How can a small helical protein hold on to a surface that mixes acidic side chains, hydrophobic patches and exposed backbone? Covering polar groups costs them their water, and the binder has to repay that cost. The target here is a TIGR03086 family protein from Actinomycetes, and the binder is a 64-residue minibinder.

Target sequence: MSTTGLSARDLLPTAAKEFGSRVLDIPDDAWDRPTPCSEWTVRDLVGHLVVEHLWAVPLLEGATTAEVGARFDGDVLNANPQKSWTLAINDSMDAWAVAGADDTVQLSSGERPVDEYAEEMLLDLTVHAWDLARGAGLSEDLDDDVVAHVLAYARAHEHELTRSGLFHDPVHADSQDPQARLLALLGRRP

Starting binder: MTREEKLIKFIREEYPKEKAEEYVKQFRKKMEEAKRKYPGKPFASQIEYRVLFHFFFHNLPKPN

Predicted structure:
């Protein structure tokens, strides 16, 4: 399936719902379970996404990485991780909703187009929605349009995504299904 | 190969030698600081991944 002409920014709300619905459904006894991210429990994985959506707001508002500084260091979850997620994602989605196609973010490496930042965030939300689902015993089926978009992005950036240490080495795909192929490219075994 | 070792190898392959060594030095410094700040905490691996993730996405210019 090809993309429908939607940008990564257009798809972010869908991907946020995919990850967020699973966060809200995590069984109380599942937070310490392992995930396919071998270093991470369910709690660690949710904490990663919370911190990335906390960072999104000041960056989209024009702050540099130096100005954000250590603001989000340490453990960003509180005693109510689902509430921490809900607050972070609502602020992040509000910031993304007013971001324009010509906007940039000011990173340590220099100015980055907002649409490229959106691609990175969409990839992160989508792949980790599956990791969360597997770790917490929830539905592993992701939105087809989001998966198709992210697979195309991952194929176009395969070299750096598979060699940088962000993901495990690619594995064999057992299926023609786009979700299975995306997961295998990024070292997951569905 | 650890994630840290993979990123260092990637930097050395994708950037001119002098720039690559600057980035490796910066990355190692940030990683050492993170390891020193949260030793043995349950979330230590998350903090180390965060350093790697942010260094890749925020500190490295896009390779050609």

All structures and binding effects described here are computed predictions, not measurements. Each step alters the template, meaning the best design so far.

## Step 1: position 6

How does p.Lys6Ile compare with the template in affinity?

Prediction: It falls far short. Binder Lys6, in helix 1, touches target Gly165 and forms a salt bridge with Asp169. Isoleucine cannot pair with that charge, which may explain why no reliable complex emerges.

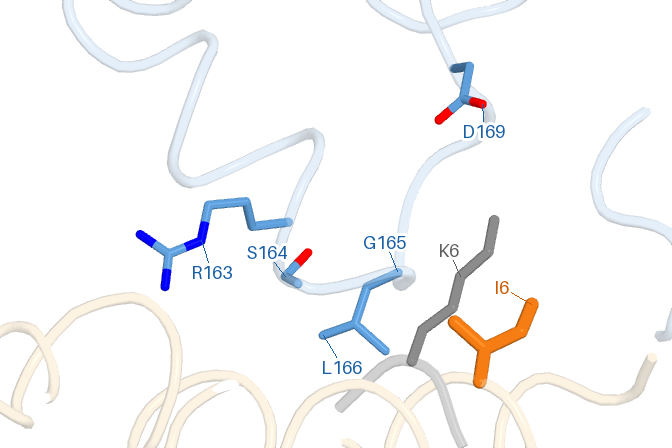
p.Lys6Ile near target Gly165 and Asp169, with the old side chain gray, the new one orange and target residues blue. Throughout, dashed lines are the polar contacts of just the one model drawn; the text counts only contacts that most of the models share.

## Step 2: positions 3 and 62

Does p.Arg3Lys + p.Lys62Phe bind more strongly?

Prediction: No, far more weakly, with no dependable pose. Binder Arg3 pairs with target Glu39 and hydrogen-bonds to the Gly165 and Leu166 backbone, while Lys62, in the binder's tail, pairs with target Glu116 and Glu120. Lysine offers fewer hydrogen bonds than arginine and phenylalanine has no charge, but their effects cannot be separated.

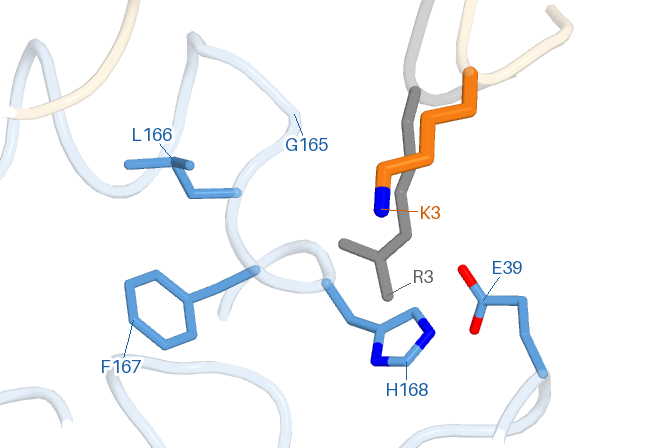
p.Arg3Lys near target Glu39, Gly165 and Leu166, overlaid on the earlier pose.

## Step 3: position 50

Is p.Arg50Trp at least as good as the template?

Prediction: No, it misses by a wide margin. From helix 3, binder Arg50 lies against target Val51 and hydrogen-bonds to the Phe72 and Gly74 backbone. A rigid indole probably cannot reproduce that reach, and the binding mode becomes uncertain.

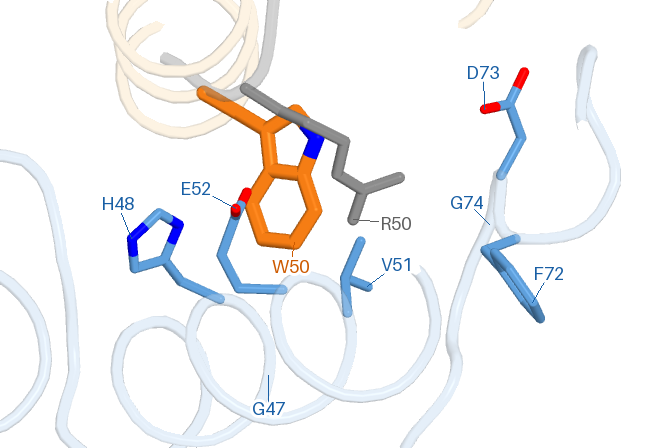
p.Arg50Trp near target Val51, Phe72 and Gly74.

## Step 4: position 53

Should I expect p.Phe53Lys to boost binding?

Prediction: Yes, a boost is likely. Binder Phe53, in helix 3, sits against target His48, Glu52, Asp124 and Leu166, a largely acidic setting for an uncharged ring. Lysine keeps the Asp124 and Leu166 contacts and forms salt bridges with Glu52 and Glu120, the probable source of the gain. Binder Glu14 also pairs with target Arg163. This variant becomes the template.

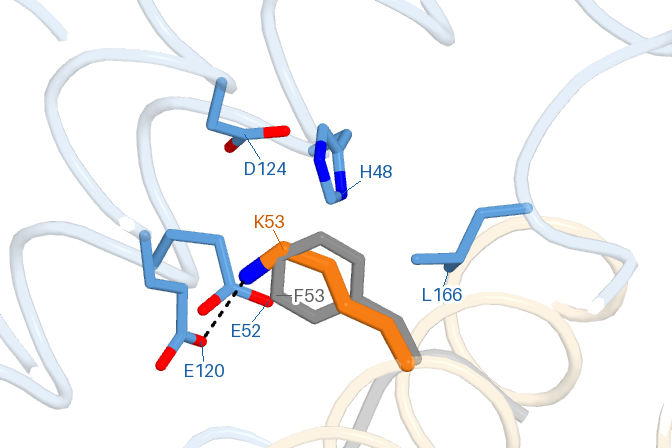
p.Phe53Lys among target Glu52, Glu120, Asp124 and Leu166.

## Step 5: positions 58 and 59

Would p.His58Tyr + p.Asn59Val be a setback?

Prediction: Yes, binding worsens greatly. At the end of helix 3, binder Tyr58 keeps histidine's backbone bonds to target Ser108 and Ser109 but loses its hydrogen bond to Glu120. Val59 only grazes target Ser108, where asparagine rested. Binder Lys53 also loses target Glu120, suggesting a disturbed polar network for which either substitution could be responsible.

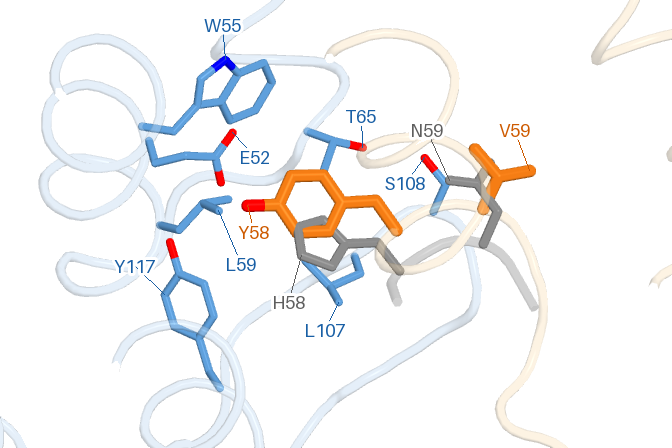
p.His58Tyr + p.Asn59Val near target Leu59, Leu107 and Ser108.

## Step 6: positions 52 and 56

What does p.Leu52Met + p.Phe56Lys do to binding?

Prediction: The effect is strongly negative, leaving no credible pose. Binder Leu52 and Phe56, a helical turn apart, both cover target Leu166, and the ring also meets Glu160, Leu161 and Ser164. Lysine may suit this partly hydrophobic patch poorly, though methionine could contribute.

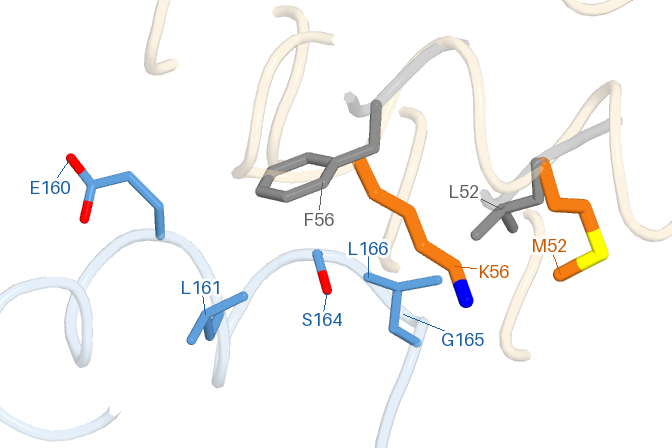
p.Leu52Met + p.Phe56Lys near target Leu161 and Leu166, overlaid on the earlier pose.

## Step 7: positions 43 and 56

How does p.Phe43Leu + p.Phe56Met measure up to the template?

Prediction: It binds far less well and cannot be placed reliably. Binder Phe43 covers target Gly74 and Asp75, while Phe56 covers the leucine patch. Both replacements are hydrophobic, so ring shape may matter at one or both positions.

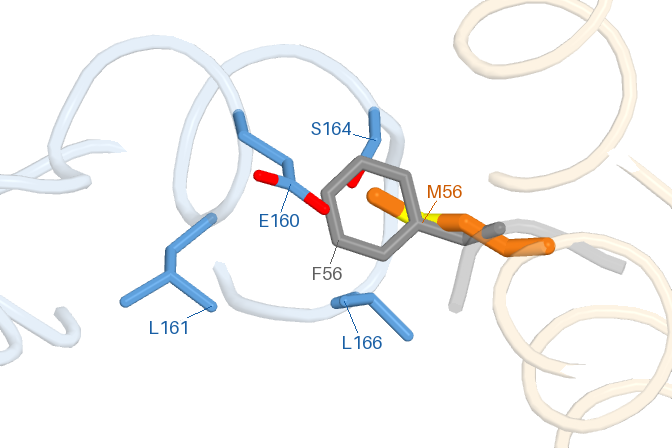
p.Phe56Met near target Glu160, Leu161, Ser164 and Leu166.

## Step 8: position 60

Is p.Leu60Val a stronger binder?

Prediction: No, it appears much weaker. Either residue in the binder's tail makes a backbone hydrogen bond to target Arg112, so the direct contact does not explain the drop. Binder His58 loses its backbone pairing with target Ser109, hinting that branched valine shifts the local chain.

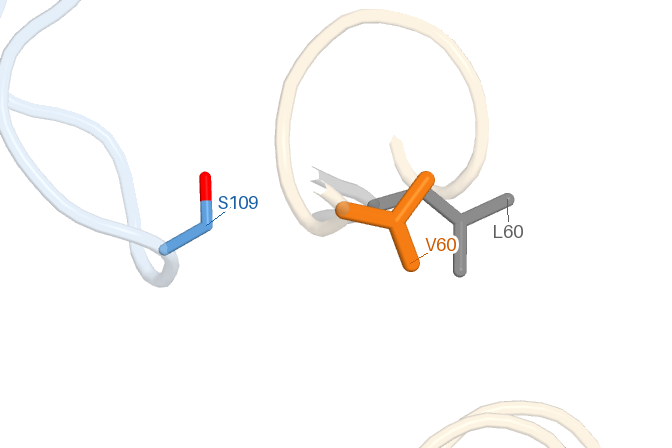
p.Leu60Val near target Ser109.

## Step 9: position 58

Does p.His58Glu at least match the template?

Prediction: No, it falls short. Binder Glu58 still touches target Leu107, but loses histidine's hydrogen bond to Glu120 and the backbone pairing with Ser108 and Ser109. Like tyrosine, it fails to engage Glu120, and it may also repel that acid.

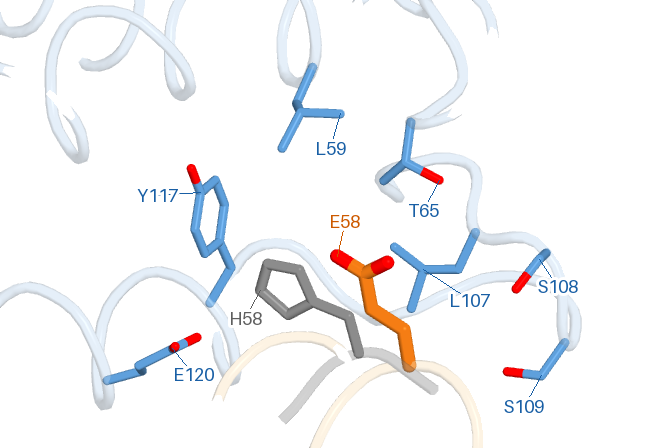
p.His58Glu near target Leu107, Ser108, Ser109 and Glu120.

## Step 10: position 52

Is p.Leu52Glu likely to help binding?

Prediction: No, expect a steep decline. Binder Leu52 makes a hydrophobic contact with target Leu166. A carboxylate there would probably shed water without finding a partner, and no convincing complex is modelled.

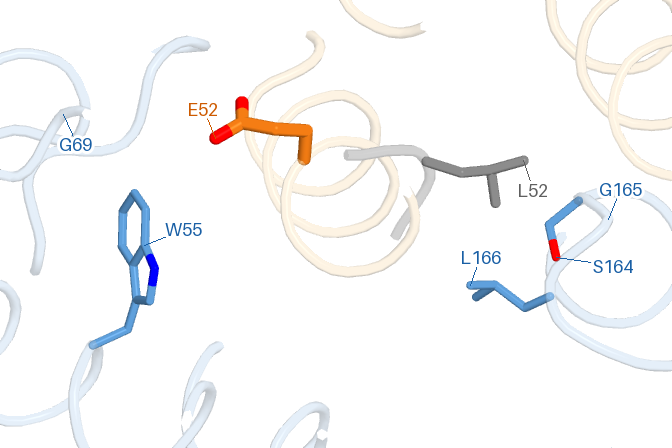
p.Leu52Glu near target Leu166, overlaid on the earlier pose.

## Step 11: positions 47 and 61

Would p.Ile47His + p.Pro61Tyr cost the binder ground?

Prediction: Yes, binding worsens. Binder His47 retains little of isoleucine's contact with target Asp73. Pro61 only skims target Ser109 and Arg112, whereas Tyr61 hydrogen-bonds to His157 and touches Glu160. Meanwhile binder Phe57 and His58 lose their bonds to target Arg112 and Glu120, so the new contacts may come at the expense of established ones.

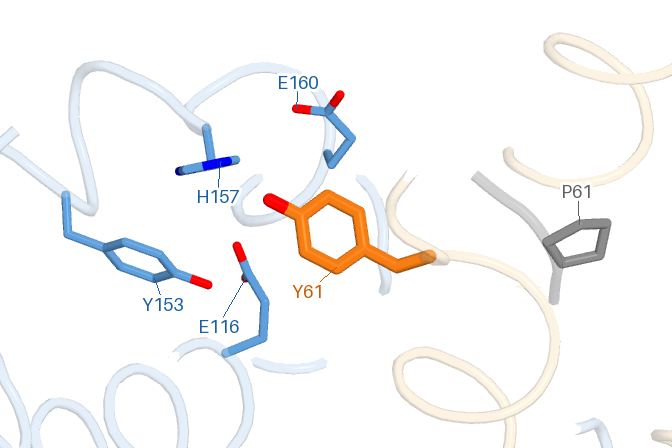
p.Pro61Tyr near target His157 and Glu160, with the old binder overlaid on the new pose.

## Step 12: position 10

What is the effect of p.Phe10Gln on binding?

Prediction: Strongly negative, with no settled pose. Binder Phe10, in helix 1, lies against target Glu160 and Arg163. Charged residues have hydrocarbon stems too, and a broad ring probably covers them better than glutamine can.

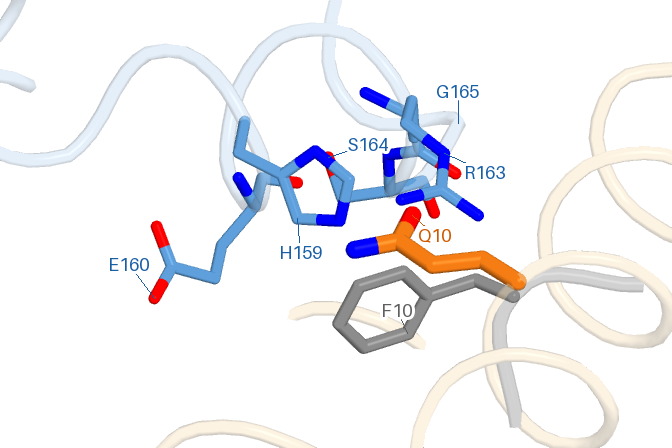
p.Phe10Gln near target Glu160 and Arg163, overlaid on the earlier pose.

## Step 13: position 14

How does the affinity of p.Glu14Ile compare with the template's?

Prediction: It is far lower, and the docking is unreliable. Binder Glu14 hydrogen-bonds to target His159 and forms a salt bridge with Arg163. Isoleucine can do neither, which probably loosens this end of helix 1.

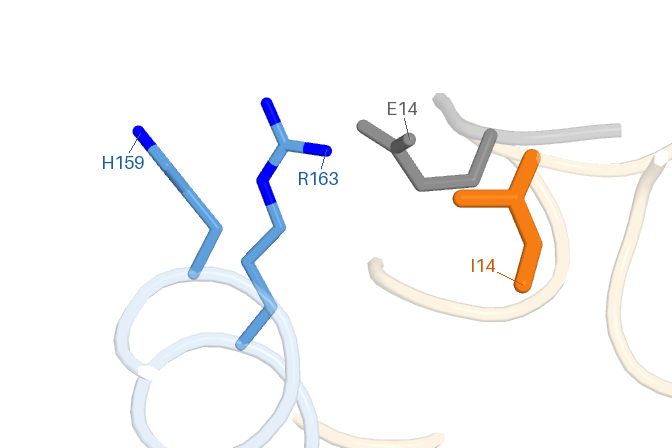
p.Glu14Ile near target His159 and Arg163.

## Step 14: position 3

Does p.Arg3Ser strengthen binding?

Prediction: Yes, it appears to. Binder Ser3 keeps a hydrogen bond to the target's Gly165 backbone but gives up arginine's links to Glu39 and Leu166. Contacts are lost rather than gained, so they do not explain the improvement. Ser3 is carried forward with Lys53.

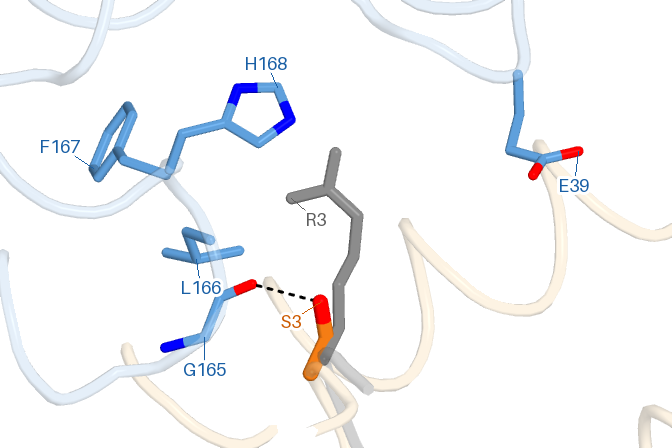
p.Arg3Ser near target Glu39, Gly165 and Leu166.

## Step 15: position 15

Does p.Tyr15Phe hold its own against the template?

Prediction: No, it binds less well. Neither residue in this binder loop contacts the target consistently, so the interface offers no explanation. The hydroxyl may support the binder's own fold.

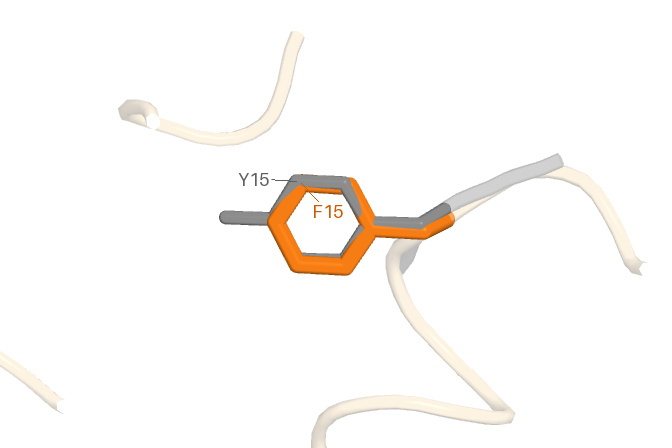
p.Tyr15Phe, with no target residue close enough to draw.

## Step 16: position 7

Should p.Leu7Arg improve binding?

Prediction: No, expect a large decline. Binder Leu7, in helix 1, rests against target Ser164. Arginine is longer and charged, and may crowd this spot or repel nearby target Arg163. No trustworthy pose results.

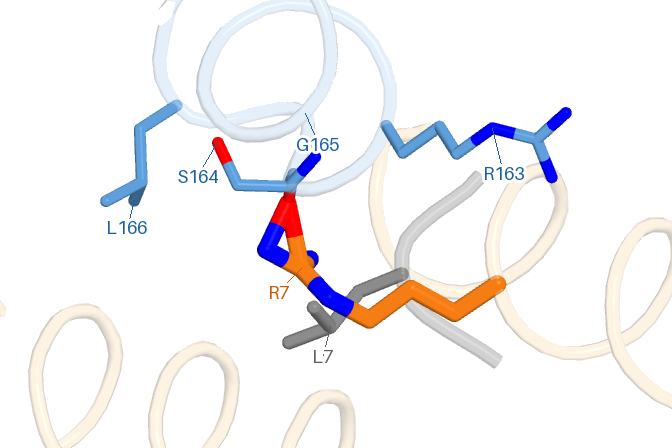
p.Leu7Arg near target Arg163 and Ser164.

## Step 17: positions 46 and 59

Would p.Gln46Asn + p.Asn59Asp be a move backward?

Prediction: No, a move forward. Binder Gln46, in helix 3, touches target Trp40 and hydrogen-bonds to Asp44; the shorter asparagine bonds to both Trp40 and the Asp44 backbone. Binder Asp59 adds a hydrogen bond to target Ser108, which asparagine merely touched. Either new bond could account for the gain, and both substitutions join the template.

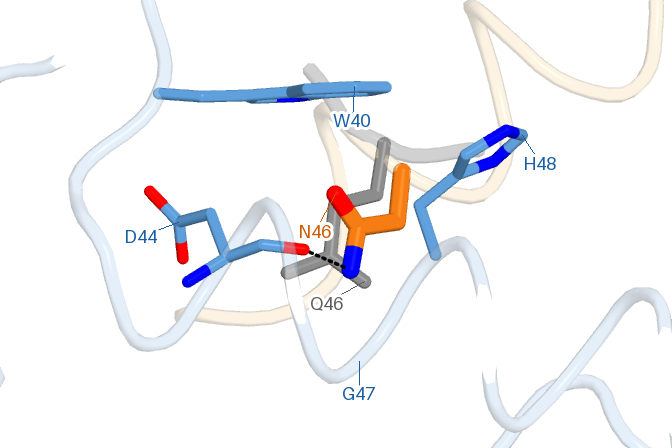
p.Gln46Asn near target Trp40 and Asp44.

## Step 18: position 3

What effect does p.Ser3Arg have on binding?

Prediction: About neutral. Binder Arg3 keeps the bond to target Gly165 and restores the Glu39 salt bridge and Leu166 backbone bond, without apparent benefit. Serine's earlier advantage may therefore depend on the surrounding sequence. The template keeps Ser3.

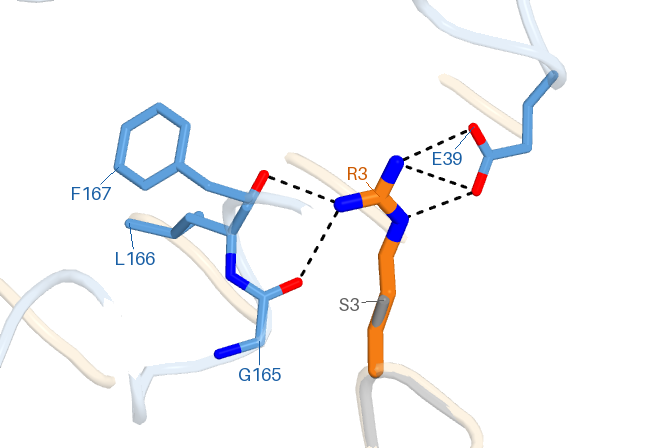
p.Ser3Arg near target Glu39, Gly165 and Leu166.

## Which design comes out best?

The best carries p.Arg3Ser + p.Gln46Asn + p.Phe53Lys + p.Asn59Asp. It is predicted to bind far better than the starting design, with a confidently modelled interface.

Final binder: MTSEEKLIKFIREEYPKEKAEEYVKQFRKKMEEAKRKYPGKPFASNIEYRVLKHFFFHDLPKPN

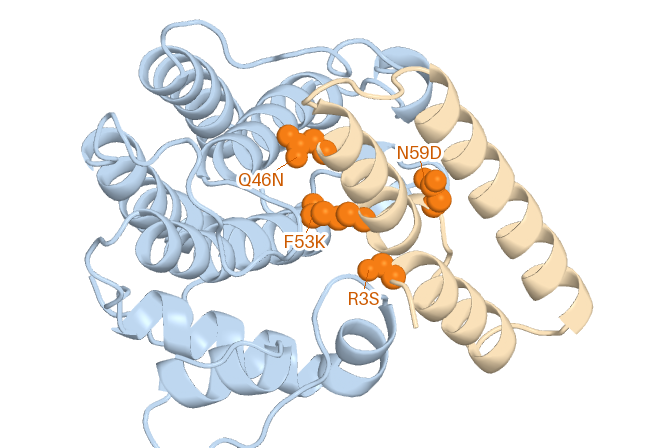
The final complex, with the target pale blue, the binder pale orange and the changed side chains as orange spheres.

## What does this target want from a binder?

Along binder helix 3, the predictions favor lysine at 53 between target Glu52 and Glu120, histidine at 58 bonding to Glu120, and arginine at 50 reaching the loop around Asp73. Leu52 supplies hydrophobic cover for target Leu166. Binder Phe43 and Phe56 look worth keeping, and the short polar Asn46 and Asp59 are favored, though these four were changed only in pairs.

In binder helix 1, they favor Lys6 and Glu14 opposite target Asp169 and Arg163, with Leu7 and Phe10 providing nonpolar contact. Position 3 accepts serine or arginine.

They argue against removing the charge at binder position 6 or 14, introducing one at 7 or 52, and placing an acid at 58. Even conservative substitutions at Tyr15 and Leu60 lower predicted binding, although neither side chain makes a steady target contact.